The target is a CSD domain-containing protein from Enterocloster.

Target sequence: MKGTVKWFISQKGYGFITGEDKKDYFFHYSQIRMKGCKGLLKGDRVYFEVSEPDKSNRVQALNVEPVLTLAMVTDELAKEGLHPKRIRDKGVHGWYVVNESEIPVVDKKMDLMELAAYAGFSINEE

Starting minibinder sequence: DIEIIAEQYELEGEDLKEEIEEIMAEELDYLAGYEDKEIKEFAKKAKKVKKLEEKKKLEKEVKEFLKRVKYKNAKEVFEIYLKLLKAIIEMEEQ

Modelled complex:
Amino acid sequence: MKGTVKWFISQKGYGFITGEDKKDYFFHYSQIRMKGCKGLLKGDRVYFEVSEPDKSNRVQALNVEPVLTLAMVTDELAKEGLHPKRIRDKGVHGWYVVNESEIPVVDKKMDLMELAAYAGFSINEE
Amino acid sequence: DIEIIAEQYELEGEDLKEEIEEIMAEELDYLAGYEDKEIKEFAKKAKKVKKLEEKKKLEKEVKEFLKRVKYKNAKEVFEIYLKLLKAIIEMEEQ
């Protein structure tokens, strides 16, 4: 199932994914299939499996595989000397693509998908 | 935990408080889905708490309730919820 990370607390190692079925799924960090430091951010796109219900009839996300993450986009932008800078306006979330001097190279607030497209990632809804 | 969220999302002030409150609300929604009646009812009660004095009372109630939670995942979620609630109380007292 495809999903979007709702949030993840890296120190304690759990979070939630909103699945394509519009349901929220708990996941433990041990389920993240990622090289190196396991970490996901709000808005990261993943693939995951739904567990069998436990004795309290709860399910969770298993085998969480990153598909498109802020970390991936950041690494690609870094090849051009760029990085995403988070917008701190109250109630408004997003990023600017900035250079080494912290100056936006495009006068546009972007979400993760827009950042990904700018960085050269293919935006497929598969 | 609050410092981790602040660093992880580069947030401070009101934006940080709003993010913490969103996380707390989602934690309670998860807990309210348990078939265990005590967990479900506790989570539903906690979702209604809005005032600072009620939050302070809730903090004490969560501390006591944690001693009785037997599900590992629910216990972990309540432990983080308690830490976030303490942080929200401190922010509101300033």

All structures and binding effects described here are computed predictions, not laboratory measurements.

Would you rate mutating the binder's tyrosine 9 to arginine, glutamate 14 to glutamine and isoleucine 80 to glutamate as positive, negative or null for affinity? Negative, the prediction says. Tyr9 originally rests against target Lys42 and Ile80 against target Lys12 and Tyr14, while Glu14 has no lasting partner. Charges may suit those packing sites poorly, but the variant cannot be placed reliably. The starting design remains the template, the best design so far.

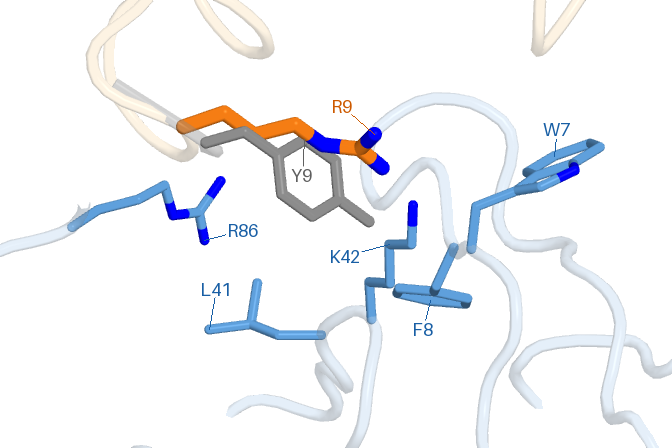
Tyrosine 9 (gray) to arginine (orange), with target Trp7, Leu41, Lys42 and Arg86 in blue. Each close-up shows one of several predicted models, with close polar atoms joined by dashes; the text goes by what most predictions agree on, which may be fewer bonds.

In your opinion, do glutamate 10 to tyrosine and asparagine 73 to arginine push affinity up or down? Down, as modelled. The template's Glu10 touches target Arg86, and its Asn73 touches target Phe26. A long arginine might crowd that ring, though no dependable structure shows this.

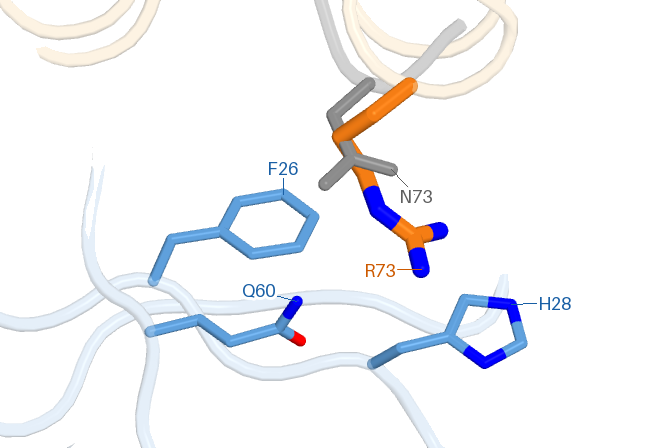
Asparagine 73 to arginine, with target Phe26, His28 and Gln60.

Hypothetically, would aspartate 1 to glycine, glutamate 26 to threonine and lysine 83 to glutamate make binding worse or better? Better, by prediction, and this becomes the template. In helix 5, Glu83 forms a salt bridge with target Lys12, plausibly relieving repulsion between two lysines. In helix 2, Thr26 trades a salt bridge to target Lys6 for a hydrogen bond and packs against target Phe16 as well as Trp7. Position 1 loses only glancing contacts.

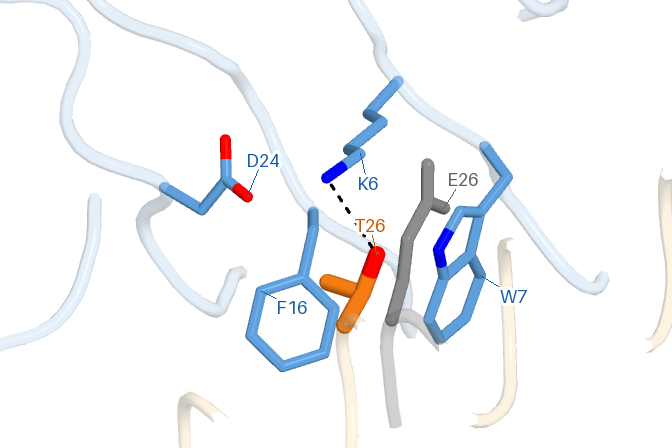
Glutamate 26 to threonine, with target Lys6, Trp7 and Phe16.

Are tyrosine 30 to valine, tyrosine 71 to arginine and asparagine 73 to glutamate positive, negative or null for affinity? Negative is the expectation. The template's Tyr30, in helix 2, lies against target Phe16, Phe26 and Arg58, its Tyr71 hydrogen-bonds to target Ser56, and its Asn73 meets target Phe26. Valine probably covers the aromatic patch less well, but the new arrangement is uncertain.

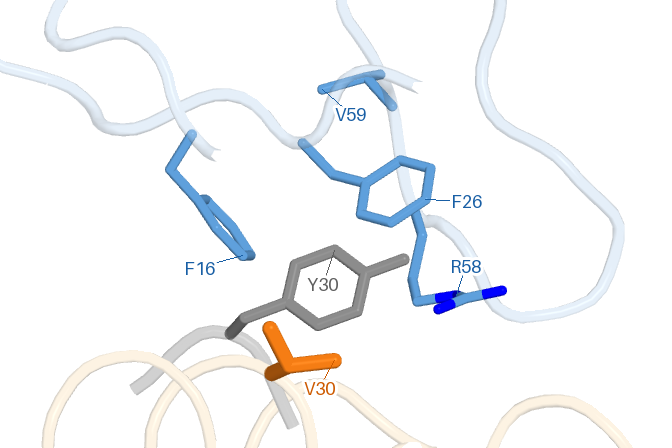
Tyrosine 30 to valine, with target Phe16, Phe26 and Arg58.

Which way do glutamate 19 to histidine, tyrosine 30 to leucine and glutamate 76 to glycine move affinity? Far down, in the calculation, with no trustworthy placement. Glu19's salt bridge to target Lys42 and the Tyr30 ring are both removed. Glu76 only grazes the target, but glycine could loosen helix 5.

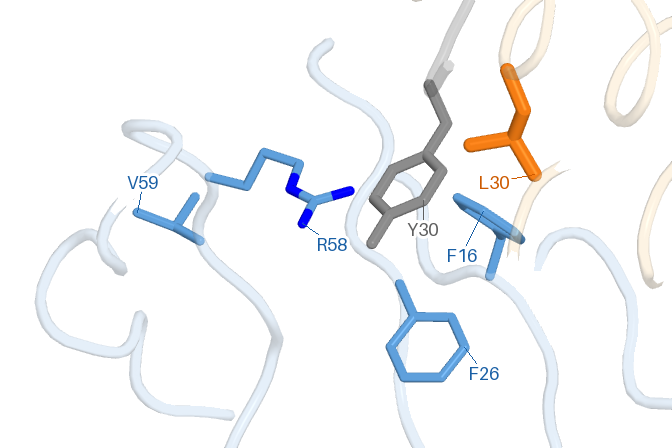
Tyrosine 30 to leucine, with target Phe16, Phe26 and Arg58.

Would tyrosine 30 to methionine and glycine 33 to glutamine make binding worse or better? Much worse, as predicted. Both original residues hydrogen-bond through their backbones to target Arg58. The new contacts are unresolved, but flexible methionine may replace a flat ring poorly, and glutamine may crowd the site glycine occupies.

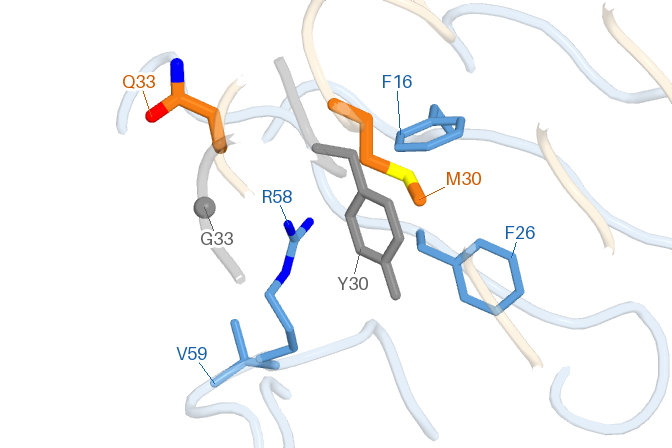
Tyrosine 30 to methionine and glycine 33 to glutamine, with target Phe16, Phe26 and Arg58.

How would you rate glutamine 8 to asparagine, threonine 26 to serine and glutamate 76 to alanine: positive, negative or null? Roughly null for predicted affinity, so the template stays. Asn8 keeps the contact with target Leu41, Ser26 hydrogen-bonds to target Trp7 instead of Lys6, and Ala76's backbone bonds to target Tyr14. Binder Tyr9 loses a backbone bond to target Arg88. Either small hydroxyl side chain seems acceptable at position 26.

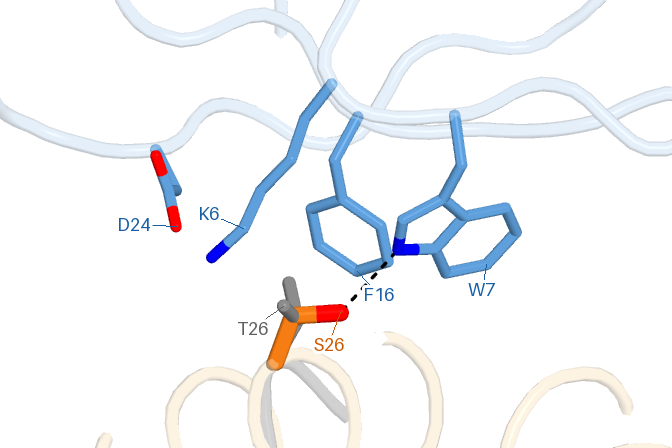
Threonine 26 to serine, with target Lys6, Trp7 and Phe16.

Do you think tyrosine 9 to methionine, glutamate 27 to phenylalanine and tyrosine 71 to histidine send affinity up or down? Down, the model suggests. Met9 loses tyrosine's contacts with target Lys42 and Arg88. Phe27 reaches target Phe16 but gives up the hydrogen bond to target Tyr14, while His71 still bonds to target Ser56. Binder Glu22 also loses its salt bridge to Lys42, so the losses may outweigh the added packing.

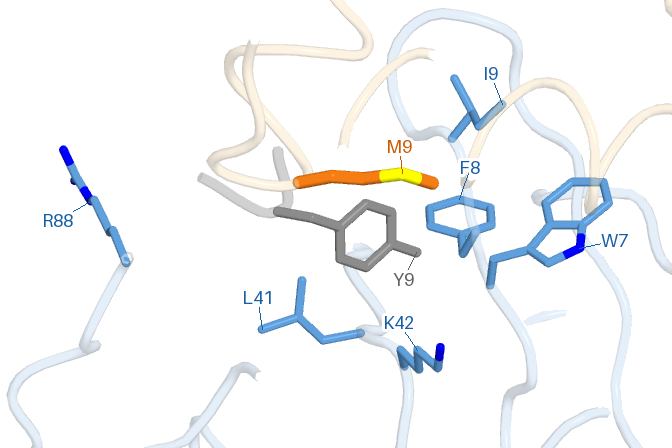
Tyrosine 9 to methionine, with target Trp7, Lys42 and Arg88.

Suppose we change isoleucine 4 to valine, isoleucine 23 to tyrosine and tyrosine 34 to serine: is binding worse or better? Far worse, by computation. In the template, Ile4 touches target Gln11, Ile23 target Trp7, and Tyr34 target Ser56 and Arg58. Shrinking two side chains and enlarging the one beside Trp7 could spoil the fit, although no reliable complex emerges.

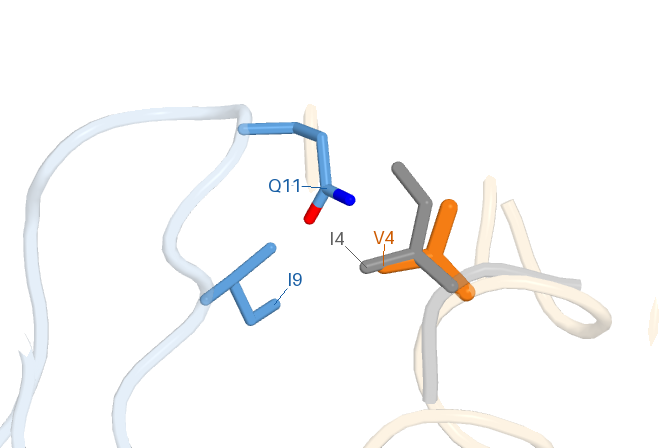
Isoleucine 4 to valine, with target Ile9 and Gln11.

Do isoleucine 4 to glutamate and glutamate 76 to methionine count as positive, negative or null? Strongly positive for predicted affinity, and both enter the template. Where Ile4 simply touches target Gln11, Glu4 in helix 1 packs against target Ile9 and Ser10 and hydrogen-bonds to Ser10 and the backbone of Ser10 and Gln11. Its carboxylate plausibly anchors this loop. Met76 settles against target Tyr14, which glutamate only brushes. The gain comes despite lost backbone bonds to target Arg88 and a lost salt bridge to target Lys12.

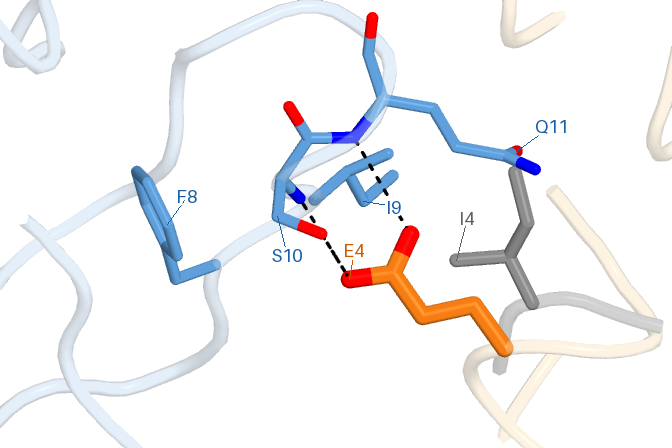
Isoleucine 4 to glutamate, with target Ile9, Ser10 and Gln11.

Would you expect threonine 26 to isoleucine and glycine 33 to tyrosine to push affinity up or down? Sharply down, as modelled. Ile26 still touches target Lys6 and Phe16 but has no hydroxyl to bond with the lysine. Tyr33 merely skims target Arg58, losing glycine's backbone bond. Either loss could contribute, as could binder Glu22 switching its salt bridge from target Lys42 to Lys6.

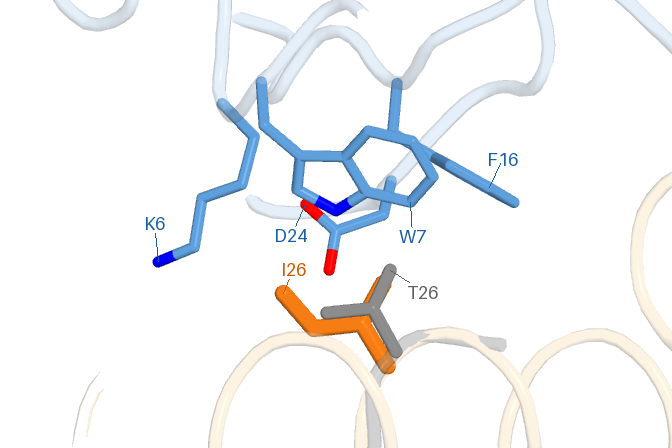
Threonine 26 to isoleucine, with target Lys6, Trp7 and Phe16.

Might tyrosine 34 to glutamate, glutamate 35 to tyrosine and isoleucine 80 to tyrosine make binding worse or better? Better, the prediction says, and all three join the template. In the binder's loop, Glu34 replaces packing with a salt bridge to target Arg58, while Tyr35 still touches target Ser56 but loses a backbone bond to it. Tyr80 meets target Ile9, Lys12 and Tyr14, as isoleucine does. Charge pairing and a broader ring may both help.

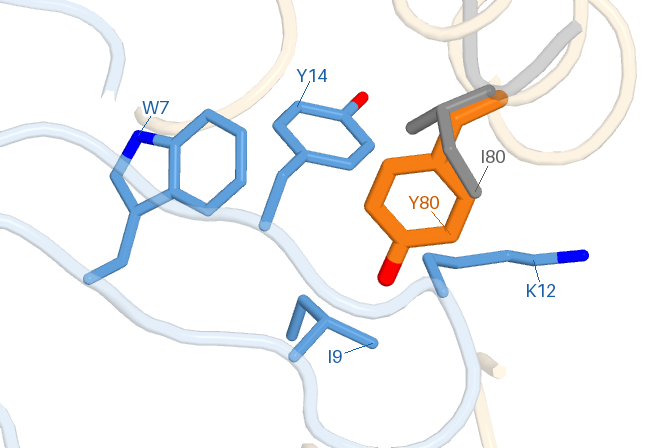
Isoleucine 80 to tyrosine, with target Ile9, Lys12 and Tyr14.

Is the effect of glutamate 4 to isoleucine, glutamate 27 to glutamine and methionine 76 to alanine positive, negative or null? Negative for computed affinity. Ile4 gives up the hydrogen bonds to target Ser10 and Gln11. Gln27 retains its contacts with target Trp7 and Tyr14, and Ala76 still touches Tyr14, so position 4 is the likeliest cause, though it is not isolated.

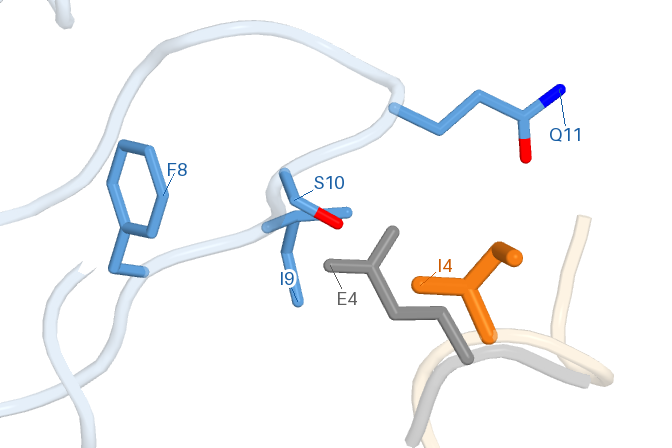
Glutamate 4 to isoleucine, with target Ile9, Ser10 and Gln11.

In your view, do aspartate 15 to asparagine and threonine 26 to tryptophan move affinity up or down? Steeply down, by prediction. Asp15 hardly reaches the target, whereas Thr26 nestles among target Lys6, Trp7 and Phe16, hydrogen-bonding to the first two. Tryptophan is probably too large there, though its position cannot be established.

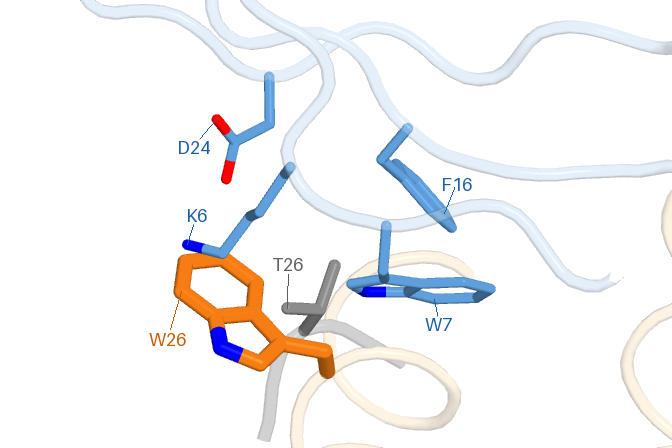
Threonine 26 to tryptophan, with target Lys6, Trp7 and Phe16.

Would binding be worse or better with glutamate 18 to aspartate, tyrosine 30 to alanine and tyrosine 80 to phenylalanine? Much worse, in the model. Ala30 leaves target Phe16 and Phe26 for Val59, and binder Thr26 and Glu27 pick up target Asp24, suggesting that helix 2 shifts without the ring. Phe80 exchanges target Tyr14 for Trp7, which may also matter. Position 18 has no stable contact either way.

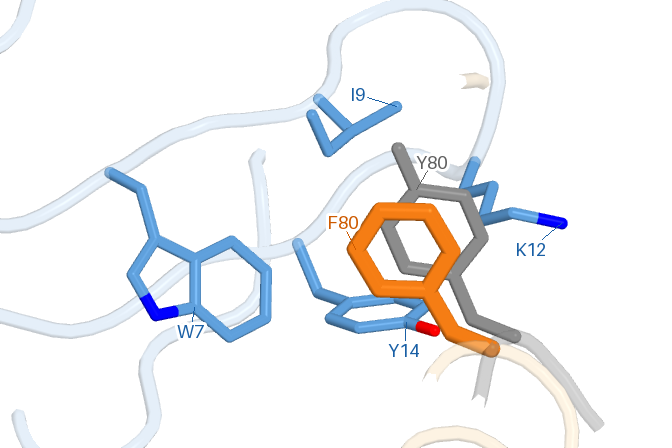
Tyrosine 80 to phenylalanine, with target Trp7, Ile9, Lys12 and Tyr14.

Would you call glutamate 27 to methionine and glutamate 34 to leucine positive, negative or null? Negative for expected affinity. Met27 stays against target Trp7 but loses the hydrogen bond to target Tyr14, and Leu34 touches target Arg58 without a salt bridge. Nonpolar contact apparently does not make up for these polar pairings.

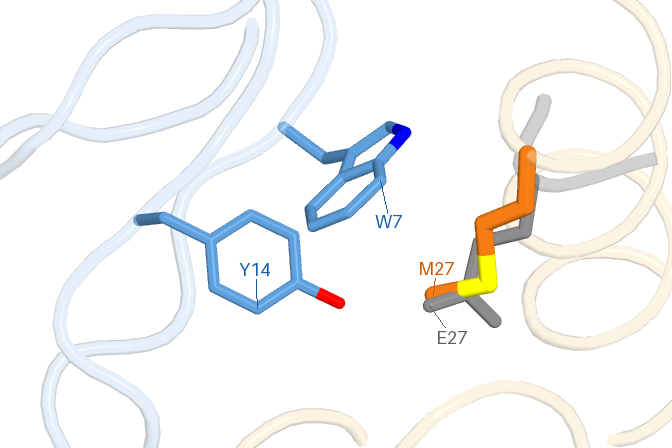
Glutamate 27 to methionine, with target Trp7 and Tyr14.

The best design overall, predicted to bind far better than the start, carries Gly1, Glu4, Thr26, Glu34, Tyr35, Met76, Tyr80 and Glu83.

Its sequence: GIEEIAEQYELEGEDLKEEIEEIMATELDYLAGEYDKEIKEFAKKAKKVKKLEEKKKLEKEVKEFLKRVKYKNAKMVFEYYLELLKAIIEMEEQ

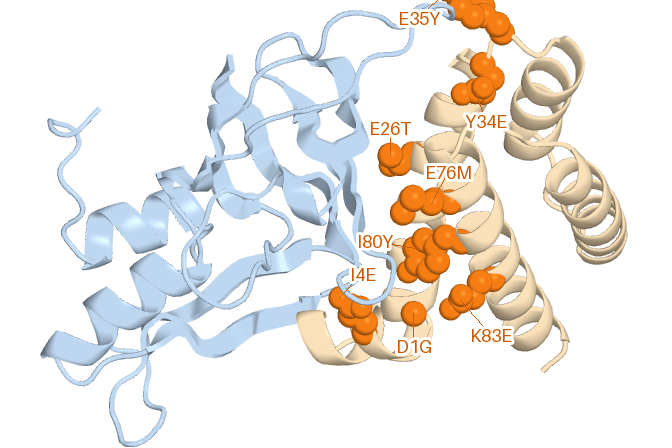
The final complex, with the target pale blue, the binder pale orange and side chains that differ from the start as orange spheres.

The predictions favor a binder that covers the target's aromatic strands: a tyrosine ring at position 30 against target Phe16 and Phe26, hydrophobic Ile23 against target Trp7, and Met76, Val77 and Tyr80 around target Tyr14. Around that core they favor polar partners, with a small hydroxyl side chain at 26 and glutamates at 4 for the target's Ser10 loop, at 27 for its Tyr14, at 34 for its Arg58 and at 83 for its Lys12. They disfavor losing the ring at 30, bulky or nonpolar residues at 26, nonpolar residues at 27 and large replacements for Gly33. Because the mutations come in groups, each of these preferences is an inference.